# A nanobody against a helix and its flanking loops on a NUDIX hydrolase

The nanobody covers a helix and the neighboring loops of a NUDIX hydrolase from Chloroflexota, a surface where nonpolar side chains lie among charged ones. All structures and outcomes described here are computational predictions, untested by experiment.

Target sequence: MPGPNLPADPGPPAAADIPPPDDPRPWQTLSTRQAFRNRWVGVALDQVHLPTGAVYEYTRLEPAGVGVGVVGFNAAGQVLLEREYRHGVGQVIWQLPGGLASPEEDLQAAGLRELLEETGYAPRAVTGETVRYLGAVWDNPALGPGQSHLFAAWDLVPVDRPRRDPAELVTLHWRSPGWLQEAVRRGEIQDRVVVAAVAYCMLNGWI

Starting nanobody: DVQLVESGGGLVQPGGSLRLSCAASESSISKYWMAWYRQGPGEQRELVAVINPKGDTAYADSVKGRFTISRDNAKNMVYLLMSNLRPEDTAVYYCNRFYEPPWGQGTQVTVSS

The predicted pose of the binder on its target:
Amino acid sequence: MPGPNLPADPGPPAAADIPPPDDPRPWQTLSTRQAFRNRWVGVALDQVHLPTGAVYEYTRLEPAGVGVGVVGFNAAGQVLLEREYRHGVGQVIWQLPGGLASPEEDLQAAGLRELLEETGYAPRAVTGETVRYLGAVWDNPALGPGQSHLFAAWDLVPVDRPRRDPAELVTLHWRSPGWLQEAVRRGEIQDRVVVAAVAYCMLNGWI
Amino acid sequence: DVQLVESGGGLVQPGGSLRLSCAASESSISKYWMAWYRQGPGEQRELVAVINPKGDTAYADSVKGRFTISRDNAKNMVYLLMSNLRPEDTAVYYCNRFYEPPWGQGTQVTVSS
Repeated sequence: MPGPNLPADPGPPAAADIPPPDDPRPWQTLSTRQAFRNRWVGVALDQVHLPTGAVYEYTRLEPAGVGVGVVGFNAAGQVLLEREYRHGVGQVIWQLPGGLASPEEDLQAAGLRELLEETGYAPRAVTGETVRYLGAVWDNPALGPGQSHLFAAWDLVPVDRPRRDPAELVTLHWRSPGWLQEAVRRGEIQDRVVVAAVAYCMLNGWI
Repeated sequence: DVQLVESGGGLVQPGGSLRLSCAASESSISKYWMAWYRQGPGEQRELVAVINPKGDTAYADSVKGRFTISRDNAKNMVYLLMSNLRPEDTAVYYCNRFYEPPWGQGTQVTVSS
């Protein structure tokens, strides 16, 4: 459990905002067309103008929304994890509770909603001591702008589950932080959201 | 920006009942998960009850069986029916979209003999 002394605020970026003299330049998007779309994903084709003068057609994905994930701890310090079949990789994998935020939804609220909906757990109280933002990662910047935002939550307690359908395909597991760190270290967990959450928690000294 | 105003608090004897109301204005709440929270003297604000858009509910253990959350989307209202009140239920009660700031003024409930 984190102590009462939080790490120092990193403060605003200093003069290091100045990019290196030879920093690569952004490309200019000349036009975009939609090559494919369903309710899960869009495929866009950008005509881009490189700084060299070349014109390229770049393929990118348009995500369905902004991702959220929660690394949650109970009073004993165990982490709540999920096992779920992910058809995109054809495997049952370890994950954190999470999902997509609605367009107008606060991201912390979205993470805690997904936690409750999928697992039936919620933090007993919501304060700066029991829920913290960890950071964000791009899902795959080579393909698109999708991001996942990660939160830590402590003192998870059971509540009645208000919804059942998504959670019926997921199993829940409490694991020690040491088990989790070792599973990530050995490559047994490859989900980027879990790996990033572990990294953020270690950097903050919480695990 | 949704405006939420809590009302219905007051002084009540142990074992009594109160019904809290949460009136939303400016925006519809029908698509959102809504919740009641409370903060007792010297305590952290804690979840009491939650209701999703379909009307499914969940409760903190300390109030299960005694409190009932409900919603009326047509009137843009959320309610908390509190029965069999105990002194430990004394708190300021807040209504909001699930875990979303900012918090309003709340409504005081005092359970005292």

Numbering is sequential along each chain and follows no antibody scheme. Each variant is compared with its parent, the best design so far.

## CDR3 and the target helix

At the start, binder residues W33, F98 and Y99 lie along the helix bearing target L112, R113, L116 and E117. Binder Y32 hydrogen-bonds to target E104, and framework residue K64 pairs with target D160.

With Y to L at position 99, the nanobody is predicted to bind far more weakly. The tyrosine rests against target L112, P123 and V126 and hydrogen-bonds to the P123 backbone. The variant has no reliable docked position, perhaps because leucine cannot substitute for a broad ring.

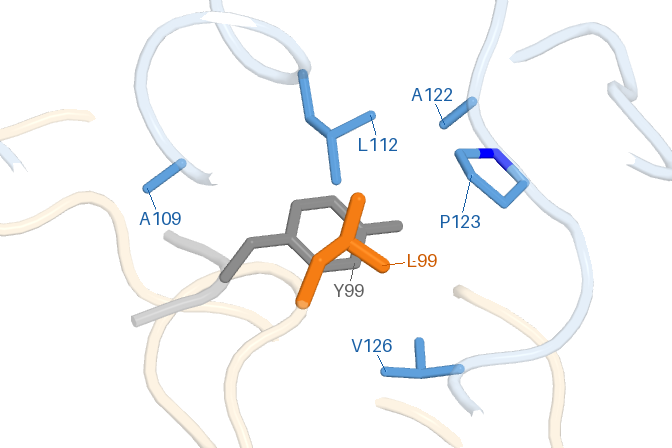
Y to L at position 99, with the old side chain gray, the new one orange and target residues, including L112, P123 and V126, blue. Only one of the repeated predictions is pictured each time, with dashes for its possible hydrogen bonds; a bond that most other predictions lack is treated as absent in the text.

Combining Y to G at position 32 with Y to F at position 99 is computed to be strongly unfavorable. Both hydroxyls that bond to target E104 and P123 are gone, and no dependable complex emerges. Neither replacement can be blamed alone.

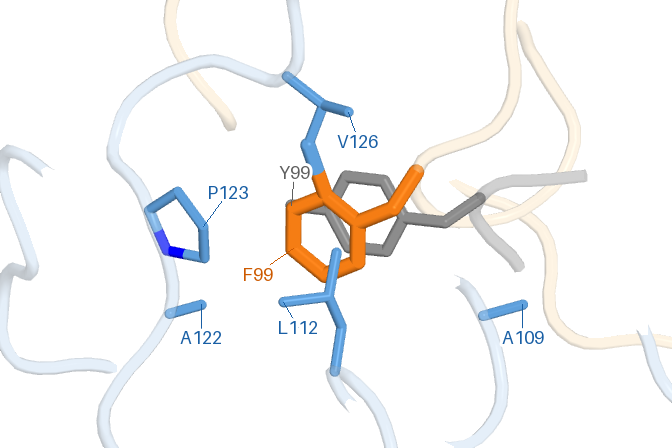
Y to F at position 99, near target L112, P123 and V126.

## CDR2, the D160 loop and the adjoining helix

A variant with N to D at position 52 and Y to R at position 59 is predicted to bind more tightly and becomes the parent. Y59 only grazes the target, whereas R59 forms a salt bridge and a main-chain hydrogen bond with target D160. Elsewhere, binder D56 pairs with target R163, and binder W33 leaves target P162. Position 52 makes no lasting contact either way, so charge pairing is a plausible explanation, though the replacements are not tested separately.

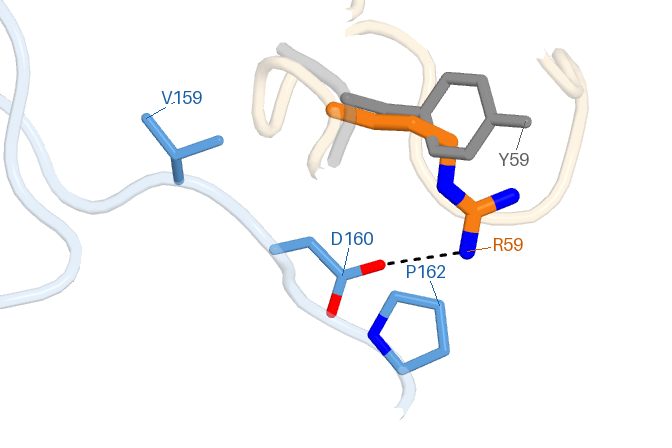
Y to R at position 59, beside target V159, D160 and P162.

W to F at position 33 is inferior by the score. Both rings touch target R113, L116 and E117, so the contacts do not explain the loss.

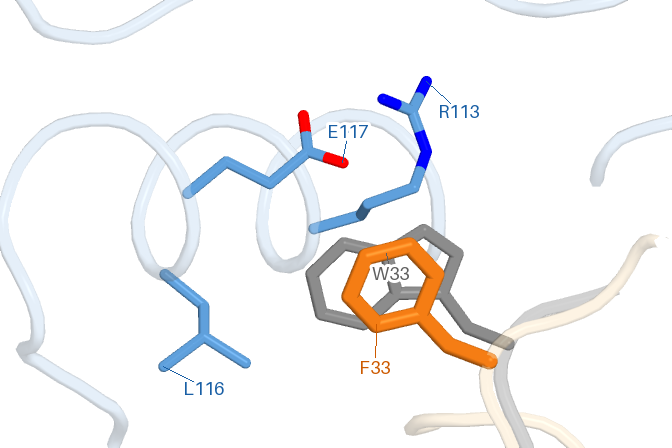
W to F at position 33, with target R113, L116 and E117.

Together, A to Y at position 58 and F to Y at position 98 are computed to be favorable, and both are carried forward. Alanine reaches only target R161, while Y58 also meets L116 and P162, spanning helix and loop. Position 98 keeps its partners, and binder D56 trades its salt bridge for contact with target P162. The wider coverage at position 58 may account for the gain, but this pair does not isolate it.

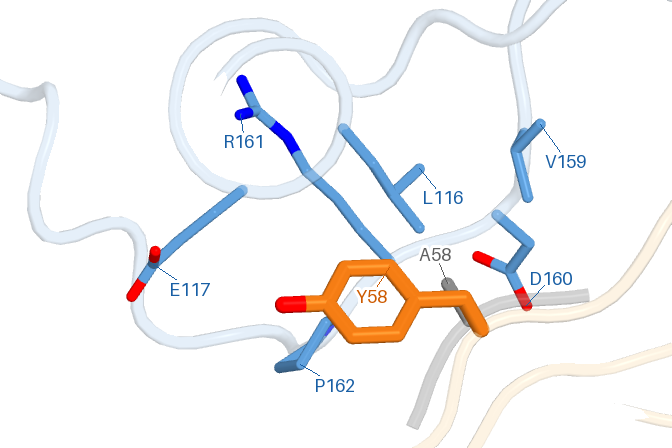
A to Y at position 58, among target L116, R161 and P162.

By the score, W to Y at position 33 is about neutral, and the parent stays. Tyrosine preserves contact with target R113 and E117 and adds a hydrogen bond to E117. That bond, unavailable to phenylalanine, may compensate for a ring smaller than tryptophan's.

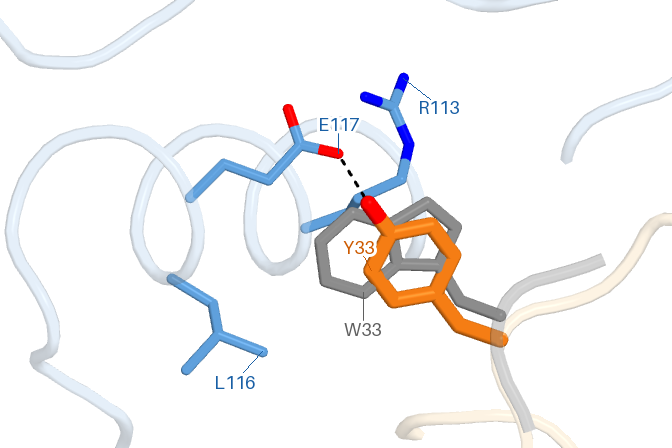
W to Y at position 33, with target R113, L116 and E117.

## The nonpolar patch around L112 and L116

Far weaker binding is predicted for Y to K at position 99. The parent's ring lies on target L112, P123 and V126, while the variant cannot be placed with confidence. Burying a charge among these nonpolar groups is probably costly.

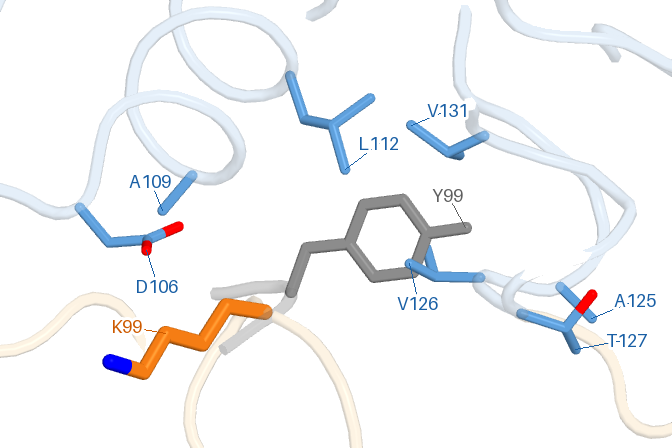
Y to K at position 99, near target A109, L112 and V126.

The pairing of T to Y at position 57 with Y to Q at position 98 is far inferior by the score. In the parent, T57 skims the target's D160 loop and Y98 covers target L112, R113 and L116. The variant has no well-defined binding mode, and either added bulk at 57 or a polar amide at 98 could be responsible.

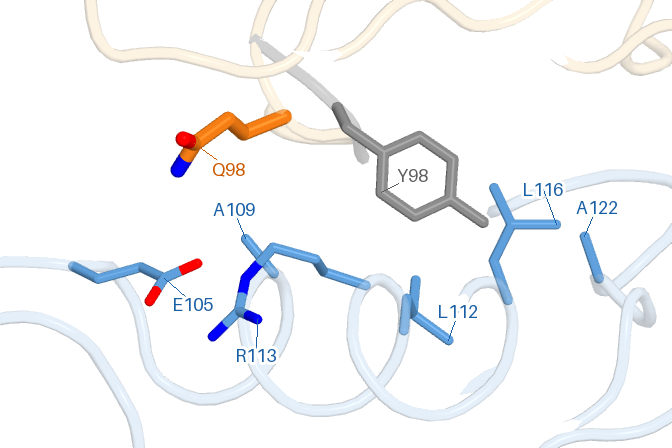
Y to Q at position 98, near target L112, R113 and L116.

With Y to V at position 98, the nanobody is predicted to bind more tightly, and valine is kept. It touches only target R113, giving up L112 and L116, but neighboring binder Y99 now reaches target A109 and R113 and leaves P123. The smaller residue seems to let that ring settle against the helix. The gain comes even though binder Y37 and R45 lose contact with target V126 and binder E100 approaches the like-charged target E105.

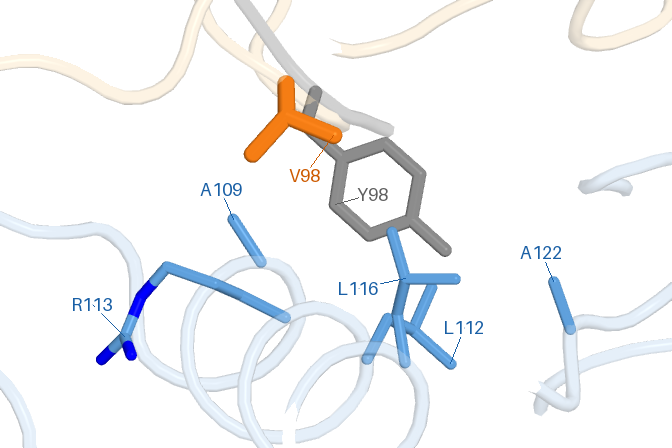
Y to V at position 98, with target L112, R113 and L116.

On its own, Y to F at position 99 is computed to be favorable and passes into the parent. The ring retains target A109, L112, R113 and V126 and adds L116 and A122, suggesting that it fits this largely nonpolar patch better without a hydroxyl. Binder Y32 regains its bond to target E104, and binder E100 moves away from target E105. The earlier poor result with F99 may therefore reflect the accompanying glycine or the different parent.

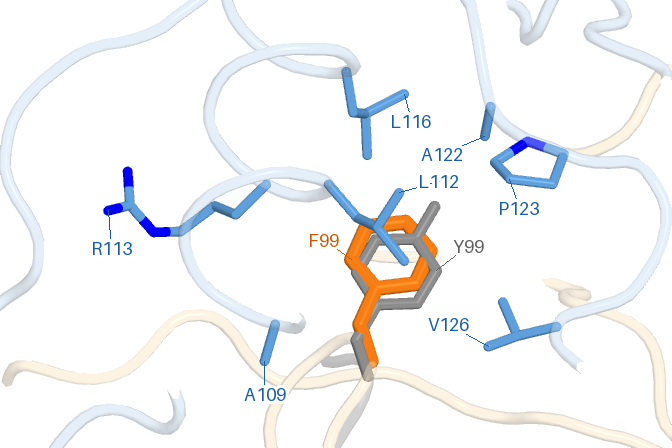
Y to F at position 99, among target A109, L112, L116, A122 and V126.

A variant carrying Y to F at position 58 and V to Y at position 98 is predicted to bind much more weakly. F58 keeps the tyrosine's partners. Y98 recovers target L112 and L116, and the framework contacts with target V126 return, but binder F99 loses target A109 and R113 and the bond to target E104 breaks. A large residue at 98 probably displaces F99, although the missing hydroxyl at 58 may also matter.

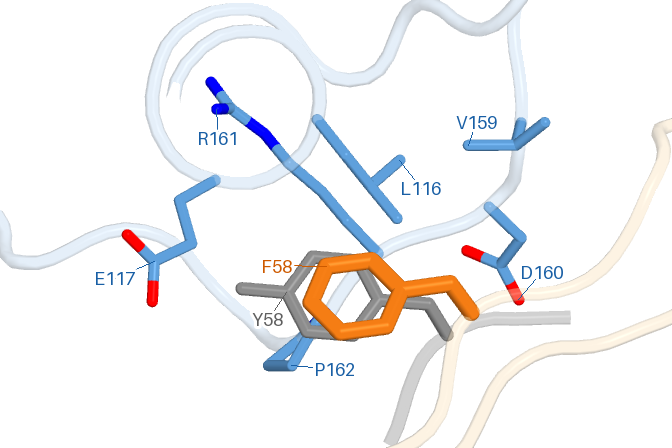
Y to F at position 58, beside target L116, R161 and P162.

## The charged rim and the patch it borders

Y to F at position 32 leaves predicted binding essentially unchanged, so tyrosine remains. Simple contact with target E104 takes the place of the hydrogen bond, implying that the bond itself is worth little.

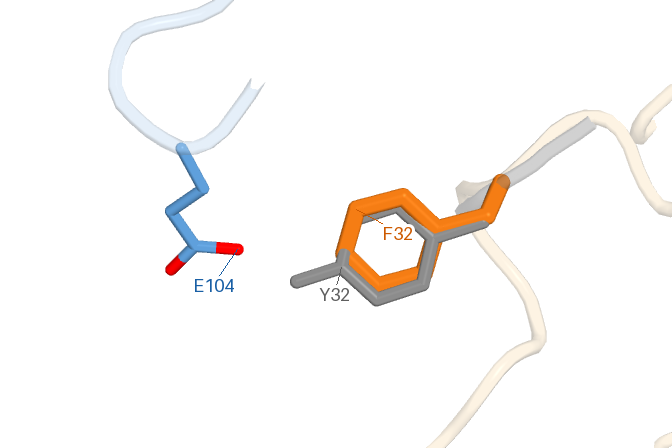
Y to F at position 32, next to target E104.

Y to R at position 58 is computed to be highly unfavorable. Arginine hydrogen-bonds to the backbone of target L116 and E117, but it gives up the ring's packing against R161 and P162 and brings a positive charge near R161. Binder D56 also loses target P162. Repulsion and lost packing appear to outweigh the new bonds.

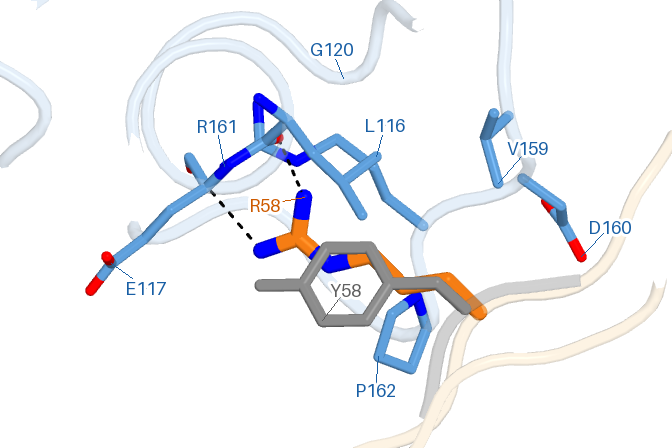
Y to R at position 58, among target L116, E117, D160 and R161.

Joining D to K at position 56 with F to I at position 99 gives a variant far inferior by the score. In the parent, D56 touches target P162 and F99 fills the nonpolar patch, but the variant yields no trustworthy arrangement. Isoleucine may fill the patch poorly, or lysine may be repelled by the target loop's arginines.

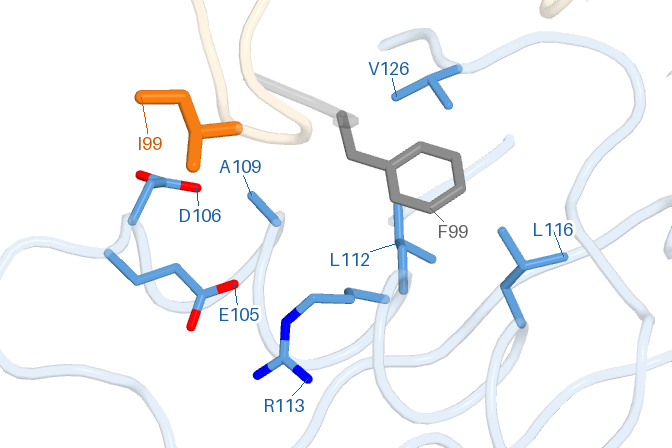
F to I at position 99, laid onto the parent's pose near target A109, L112, R113 and V126.

Much weaker binding is predicted when Y to K at position 32 accompanies W to Q at position 33. The rings that meet target E104, R113 and E117 are removed, and the nanobody's placement becomes uncertain. Losing aromatic cover over the helix is a plausible cause, though the two effects cannot be separated.

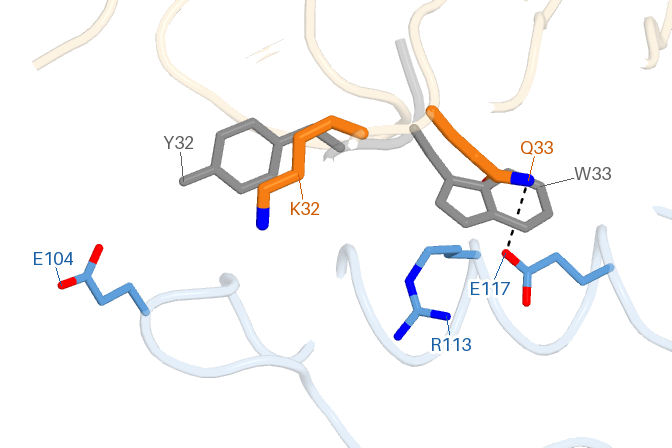
Y to K at position 32 and W to Q at position 33, with target E104, R113 and E117.

K to G at position 31 with Y to A at position 58 is computed to be strongly unfavorable. K31 only brushes target E104, and glycine makes no stable contact. A58 keeps target R161 but loses L116 and P162, which fits a need for a ring here. However, binder Y32 also loses its hydrogen bond and binder E100 nears target E105, so the cause may be shared.

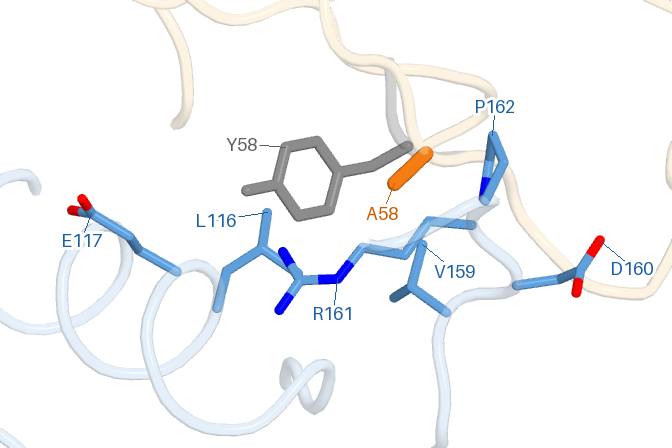
Y to A at position 58, near target L116, R161 and P162.

## The interface as a whole

The best design is predicted to bind far more tightly than the starting nanobody, and its interface is modelled with confidence. It carries N to D at position 52, A to Y at 58, Y to R at 59, F to V at 98 and Y to F at 99.

Final nanobody: DVQLVESGGGLVQPGGSLRLSCAASESSISKYWMAWYRQGPGEQRELVAVIDPKGDTYRADSVKGRFTISRDNAKNMVYLLMSNLRPEDTAVYYCNRVFEPPWGQGTQVTVSS

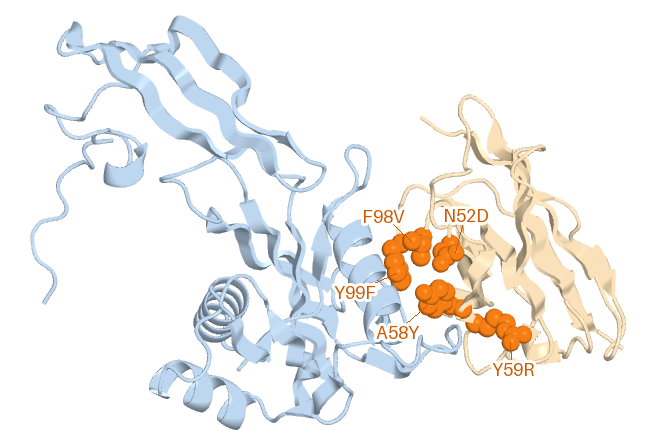
The final complex, with the target pale blue, the binder pale orange and side chains that differ from the start as orange spheres.

The predictions favor phenylalanine at binder position 99, on the nonpolar patch around target L112, with a compact neighbor such as valine at 98 that appears to leave it room. They also favor tyrosine at 58, spanning target L116 and P162, and tryptophan or tyrosine at 33, over target R113 and E117. Arginine at 59, introduced together with aspartate at 52, joins binder K64 in pairing with target D160. Position 32 accepts either tyrosine or phenylalanine.

The predictions argue against charged or aliphatic residues at 99, a bulky ring at 98 beside F99, phenylalanine at 33, and arginine or probably alanine at 58. On this surface, well-seated rings and compatible charges appear to count for more than extra hydrogen bonds.